A tyrosine on the C-terminal helix of the target lies in the middle of the site studied here, with acidic side chains on one side of it and aromatic ones on the other. The target is a phosphotyrosine protein phosphatase I domain-containing protein from Bacteroidota, and the design is a helical minibinder of 68 residues. All structures and effects reported here come from a structural model, and although plausible, none has been checked by experiment.

Target sequence: MSALKIIFLCSGDQLCRGLIAQNILRAIDEKLEVYTSGIPPLCALSGERTDAMKKLGYEIDADGLKPFDEYLDVEFDYLITLSHGVRDQLKKYPCNYKMKLHMEFTDFCVGETTEPDALELFRKIRDEIENELGYFYYHILNSA

Starting binder sequence: MRRLTLRERVERRYERRKRRHPALMEAIRAAYLAALRGDSDDGPVLDRLRRLVNADDARVPDPLERRL

That tyrosine is Tyr135, and in the starting complex it meets Arg17 from the binder's first helix, Met25, Ile28 and Tyr32 from the second, and Arg50 and Asn54 from the third. The first helix also lies along the target's Ile24, Ala27, Ile28, Glu130, Tyr138 and His139, while the second reaches a hydrophobic patch formed by Tyr78, Met99, Leu101, Phe136 and Ile140. Residues numbered above 68 always belong to the target, and lower numbers refer to the binder unless marked otherwise. Each variant is built on the incumbent, the best design so far, and compared with it.

N54D, in the third helix, is predicted to improve binding. Asn54 hydrogen bonds to Tyr135, and Asp54 keeps that bond while adding one to Asn131. A carboxylate is a strong acceptor and plausibly suits the hydroxyl and amide donors that sit together here. Elsewhere, Asp41 gains a salt bridge with Arg87, and Tyr32 gains contact with His139 but loses a hydrogen bond to Glu132, so the benefit may not be entirely local. The N54D variant becomes the incumbent.

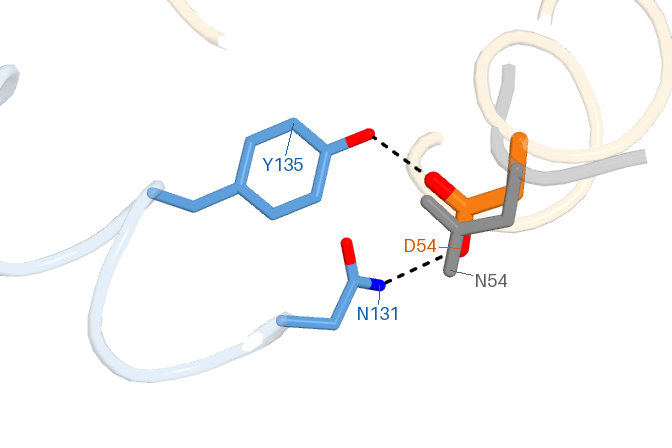
N54D beside the target's Asn131 and Tyr135, with the old side chain in gray, the new one in orange and target residues in blue. Throughout, dashed lines are the polar contacts of just the one model drawn; only those that persist from model to model count as bonds in the text.

E11R, in the first helix, is predicted to impair binding. Arginine rests against Tyr138 just as glutamate does, so the local contact does not explain the result. Tyr32 recovers its bond to Glu132, while the salt bridge between Asp41 and Arg87 disappears. Reversing a charge in an already arginine-rich helix may carry a cost in this setting, and Glu11 is retained.

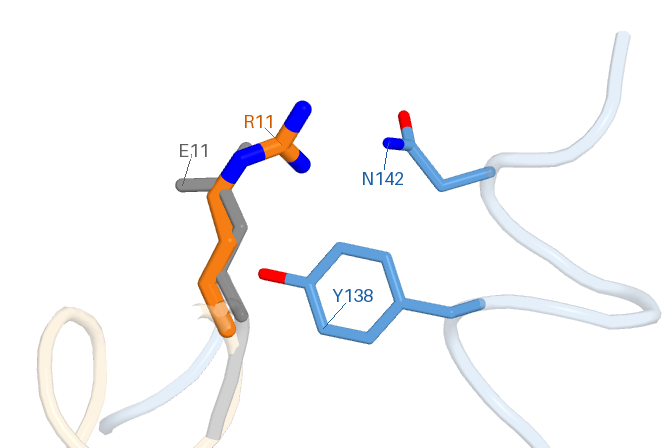
E11R with the target's Tyr138 and Asn142.

The pair E11R/Y14H leaves predicted binding about the same. Arg11 again lies against Tyr138. Tyr14, one turn along, contacts both Tyr138 and His139 and hydrogen bonds to the latter, whereas the smaller His14 keeps only the Tyr138 contact. Because E11R alone is unfavorable, the histidine appears to offset it despite touching less of the target. Neither mutation is carried forward.

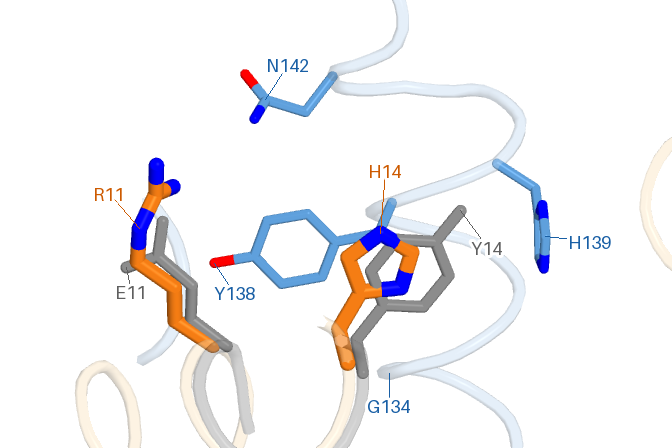
E11R/Y14H with the target's Gly134, Tyr138, His139 and Asn142.

With R7K, no appreciable change in binding is predicted. In the incumbent, Arg7 of the first helix lies against the target's Ile28 and donates a hydrogen bond to its backbone. Lysine gives up the bond but preserves the nonpolar contact, which suggests that the hydrocarbon stem matters more than the guanidinium tip. The incumbent stands.

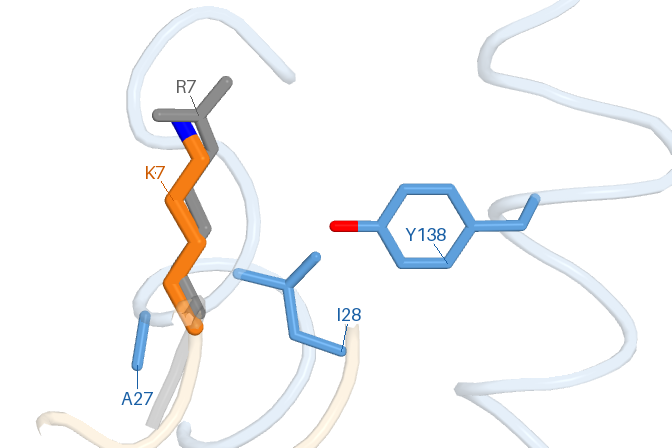
R7K with the target's Ala27, Ile28 and Tyr138.

The model predicts that L6Y/R7V impairs binding. Leu6 sits against the target's Ile24, Ile28 and Glu130, whereas Tyr6 leaves both isoleucines, touches the target's Ala27 and hydrogen bonds to Glu130. Val7 still reaches the target's Ile28 but cannot bond to its backbone through the side chain. An exposed hydrogen bond may be a poor exchange for aliphatic packing, and valine is also a weak helix former. The two effects cannot be separated, and both mutations are dropped.

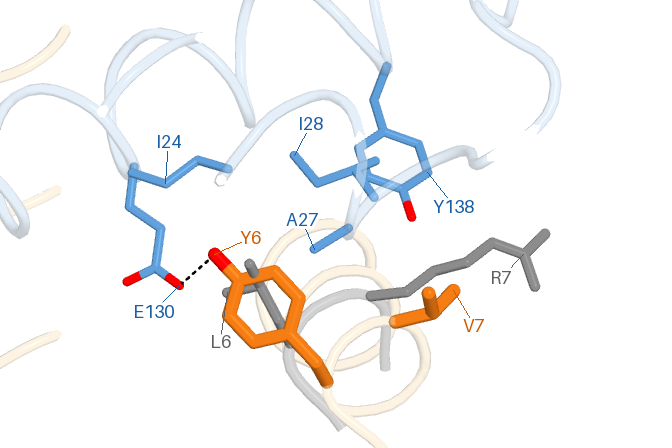
L6Y/R7V with the target's Ile24, Ala27, Ile28, Glu130 and Tyr138.

V60N is predicted to have little effect on binding. Position 60 lies in a loop after the third helix, where neither valine nor asparagine makes lasting contact with the target. Small changes appear elsewhere, including a hydrogen bond from Arg7 to Tyr137, without a net benefit. Val60 stays.

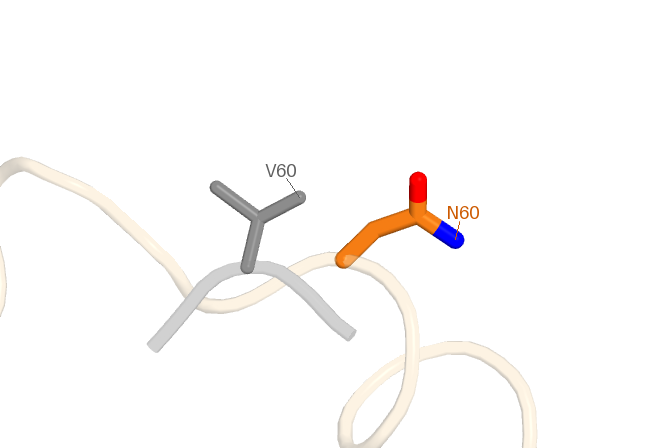
V60N, with no target residue near enough to be drawn.

Binding is predicted to be impaired by I28N, in the second helix. The binder's Ile28 presses against the rings of Tyr135 and His139, but asparagine only grazes Tyr135. The binder also shifts on the target: Arg17 loses its hold on Tyr135, Val10 leaves Tyr138, and Arg9 comes close to the similarly charged Arg126. A branched hydrophobic side chain here probably helps seat the whole binder, in a way that a small polar amide cannot. Isoleucine is kept.

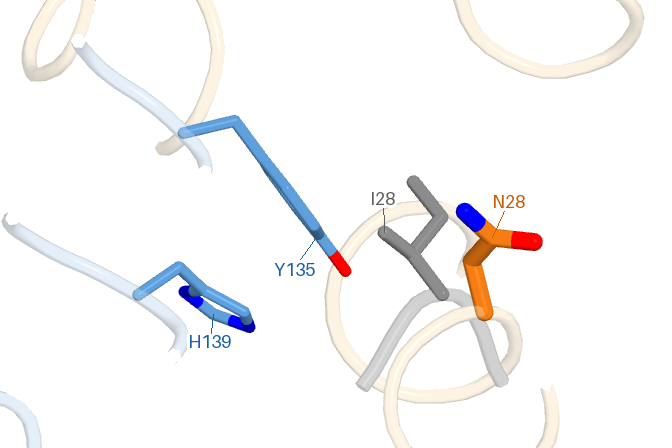
I28N with the target's Tyr135 and His139.

R7Q/R50Y is predicted to impair binding severely. Gln7 reproduces both the packing and the backbone hydrogen bond that Arg7 makes with the target's Ile28. The change in the third helix is larger: Arg50 forms a salt bridge with Glu132 and lies against Tyr135, while Tyr50 merely touches Glu132. The neighboring Asp54 also loses its bond to Tyr135. These contacts make position 50 the likelier cause, although both mutations remove a positive charge and neither is tested alone. The variant is discarded.

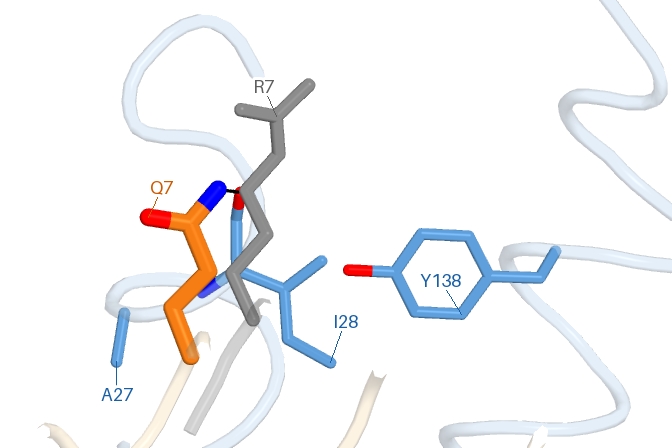
R7Q with the target's Ala27, Ile28 and Tyr138.

Combining two mutations seen earlier, R7K/Y14H is predicted to improve binding. Lys7 stays against the target's Ile28 without the backbone bond, and His14 stays against Tyr138 without reaching His139. The new interactions are in the second helix, where Tyr32 hydrogen bonds to Glu132 and to the backbone of Phe136, and Leu36 makes a backbone hydrogen bond with His102. Some packing is lost, including that of Tyr32 on Leu101.

Since R7K alone is neutral, the improvement appears to require Y14H, consistent with its apparent rescue of E11R. The smaller ring may let the helices settle differently, though Y14H is never tested by itself. The incumbent now carries R7K/Y14H/N54D.

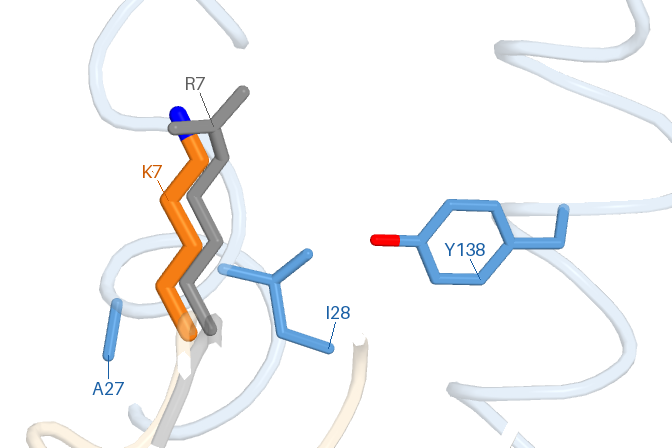
R7K with the target's Ala27, Ile28 and Tyr138.

For L24K, the prediction is impaired binding. Neither side chain at this second-helix position has a stable contact with the target, so any effect is presumably indirect. Leu24 may support the binder's own fold, and with lysine the bonds from Arg17 to Tyr135, Tyr32 to Phe136 and Leu36 to His102 are lost, although some packing returns. Leu24 remains in place.

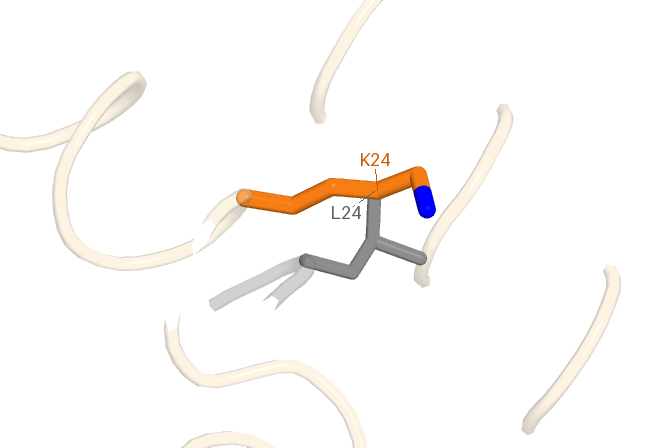
L24K, which has no target residue within drawing range.

For D42A, in the third helix, the prediction is improved binding. This position also makes no stable contact with the target before or after the mutation. Elsewhere, His14 and Met25 gain packing against His139 and Leu6 against Glu130, while Arg13 loses a salt bridge with Glu130 and Arg17 a hydrogen bond to Tyr135. These mixed changes offer no clear explanation. Alanine favors helices more than aspartate does, and removing a negative charge may help near an acidic surface. D42A joins the incumbent.

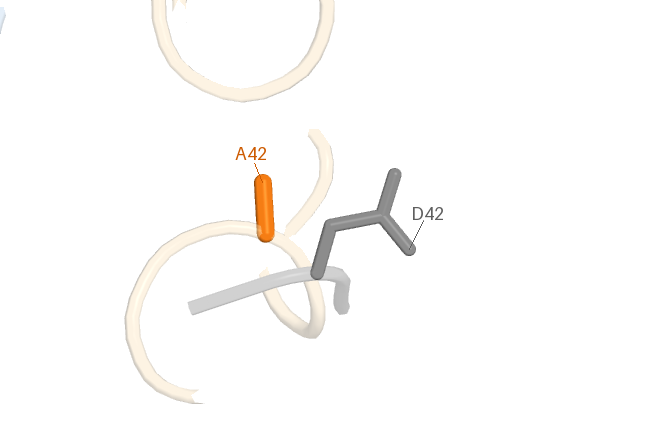
D42A, with the old binder superposed on the new pose and no target residue close enough to show.

R50K is predicted to leave binding essentially unchanged. Lysine retains both the salt bridge with Glu132 and the contact with Tyr135. Read alongside the variant containing Tyr50, this suggests that the position calls for a positive charge on a long stem, which either basic residue can supply. The incumbent keeps Arg50.

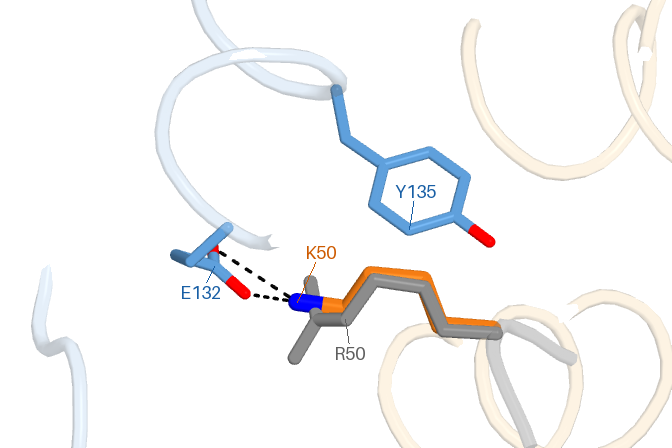
R50K with the target's Glu132 and Tyr135.

K7R/E11D is predicted to impair binding greatly. Residue 7 moves from the target's Ile28 to Tyr138, and the shorter Asp11 gives up glutamate's packing on Tyr138 for a hydrogen bond to His139. Both changes suggest that the first helix sits differently on the target. Arginine is accommodated at position 7 in earlier designs, so suspicion falls on aspartate, which has less hydrocarbon to lay against a ring and is less favorable in a helix. The pair is not adopted.

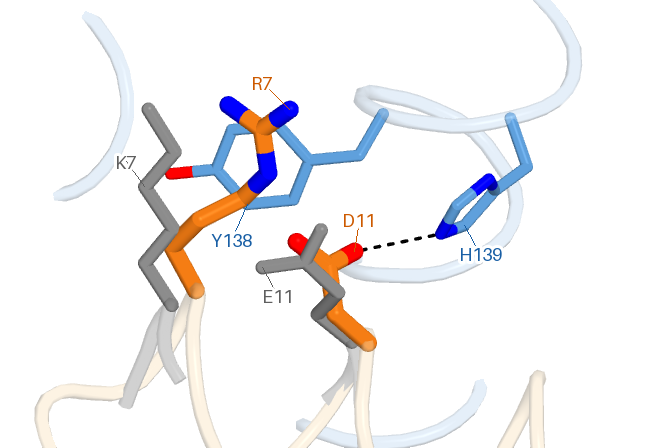
K7R/E11D with the target's Tyr138 and His139, the old binder being superposed on the new pose.

K7Y is also predicted to impair binding. Tyrosine still contacts the target's Ile28, but His14, two turns away, loses its contact with His139. A rigid, uncharged ring may fit this edge of the interface less well than a flexible basic chain, though the local contact does not show why. Lys7 is retained.

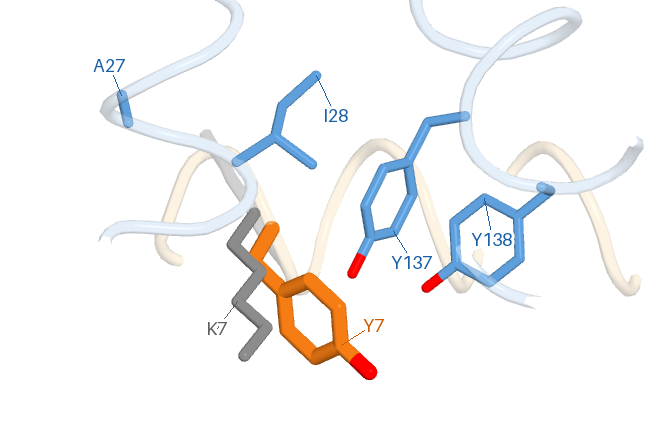
K7Y with the target's Ala27, Ile28, Tyr137 and Tyr138.

With V10K, binding is predicted to be strongly impaired. Val10, in the first helix, fits between the target's Ile28 and Tyr138, whereas lysine contacts only Tyr138. Along the same helix, Leu6 leaves the target's Ala27, and Arg17 loses both its bond to Asn131 and its packing on Tyr135. New contacts from Leu36 to His102 and Met103 do not compensate. A long charged side chain in this nonpolar space probably dislodges the helix, and valine stays.

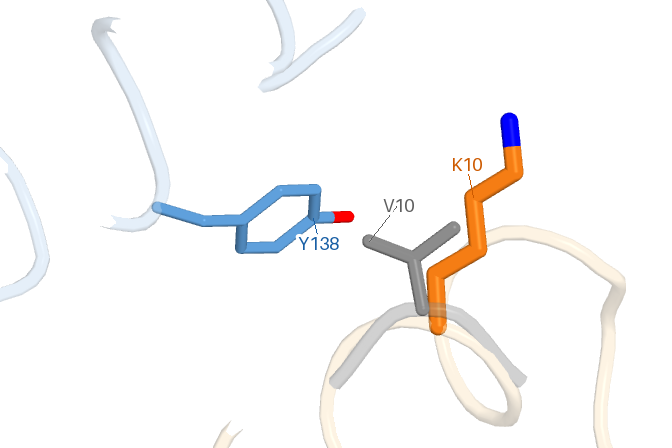
V10K with the target's Tyr138, the old binder being overlaid on the new pose.

On the present incumbent, E11R is predicted to make little difference to binding. Arg11 preserves the contact with Tyr138, Arg13 regains its salt bridge with Glu130, and His14 loses contact with His139. The same mutation is unfavorable in the earlier design with Tyr14, so its cost appears to depend on the surrounding sequence. Glu11 remains.

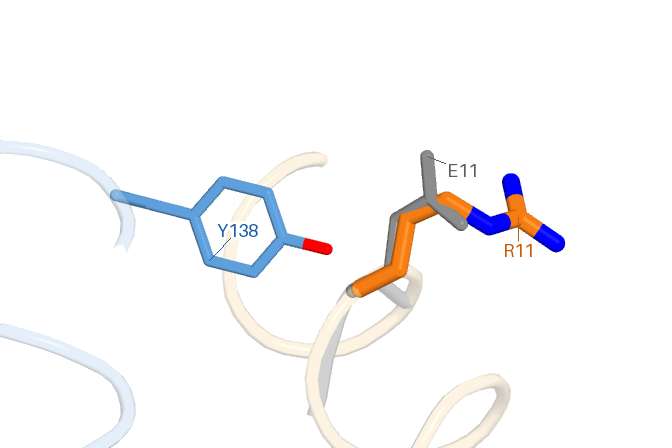
E11R with the target's Tyr138.

R9K/D54T is predicted to impair binding by a wide margin. Lys9, in the first helix, keeps arginine's salt bridge with Glu130, and Thr54 keeps the hydrogen bonds to Asn131 and Tyr135, so the contacts do not account for the loss. Threonine lacks aspartate's charge and is branched close to the backbone, and lysine offers fewer hydrogen-bonding geometries than arginine. Either could matter, and neither mutation is kept.

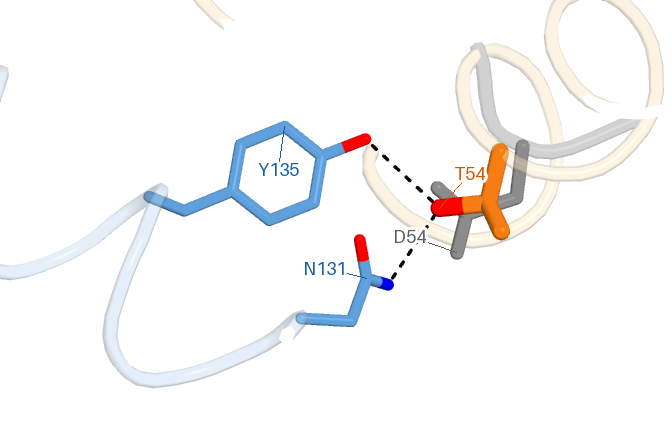
D54T with the target's Asn131 and Tyr135.

Predicted binding is about the same with L68P. Leu68, at the binder's C terminus, has no persistent contact with the target, and proline only brushes Arg123 and Arg126. The adjacent Arg67 gains packing against Arg126, but such peripheral contacts appear to add little. The incumbent is unchanged.

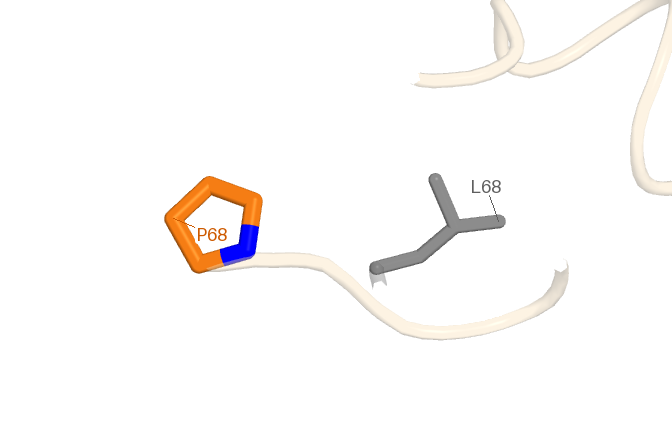
L68P, with the old binder overlaid on the new pose and no target residue near enough to appear.

The reversion K7R is predicted to be neutral for binding. Arginine lies against the target's Ile28, as lysine does, and approaches the target's positively charged Lys31 without evident penalty. This result isolates one half of K7R/E11D and points to E11D, alone or in concert with Arg7, as the source of that variant's large loss. Lys7 stays.

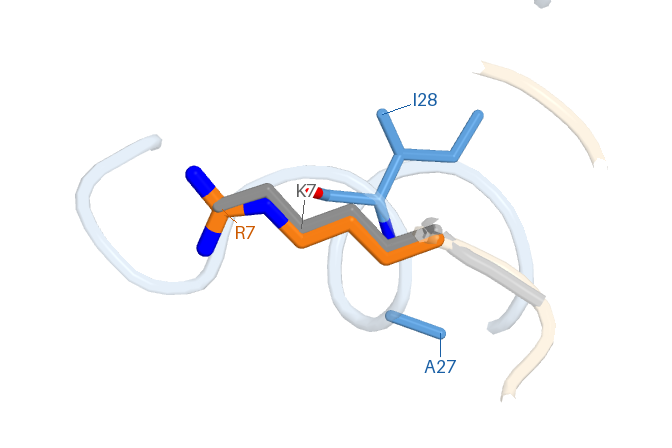
K7R with the target's Ala27 and Ile28.

The best design overall carries R7K/Y14H/D42A/N54D. It is predicted to bind much better than the starting design, and its interface is modelled with confidence.

Final binder sequence: MRRLTLKERVERRHERRKRRHPALMEAIRAAYLAALRGDSDAGPVLDRLRRLVDADDARVPDPLERRL

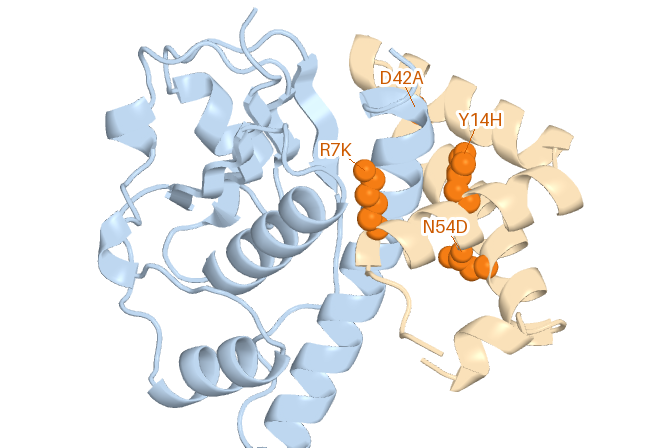
The whole final complex, with the target in pale blue, the binder in pale orange and the side chains that differ from the start as orange spheres.

The predictions favor a binder that surrounds Tyr135 with both nonpolar and polar partners. The binder's Ile28 supplies hydrophobic packing against Tyr135 and His139, Asp54 hydrogen bonds to Tyr135 and Asn131, and arginine or lysine at position 50 lies along the ring while pairing with Glu132. Arg17, Met25 and Val53 complete this enclosure, and Tyr32, Leu33 and Leu36 cover the hydrophobic patch around Leu101 and Ile140, although these residues are not varied and their importance is inferred from contacts alone.

Along the first helix, the predictions favor aliphatic side chains at positions 6 and 10 against the target's Ile28, a flexible basic residue at 7, and Arg9 opposite Glu130. Position 11 appears to need enough length to lie on Tyr138, with glutamate the safest choice, and histidine is preferred to tyrosine at 14 in the combinations tested. Away from the target, Leu24 and Ala42 are favored. The changes to avoid are polar or charged side chains at 10 and 28, tyrosine at 7, aspartate at 11 and lysine at 24. Loss of the charge at 50 or 54 and tyrosine at 6 are also suspect, though each is seen only alongside another mutation.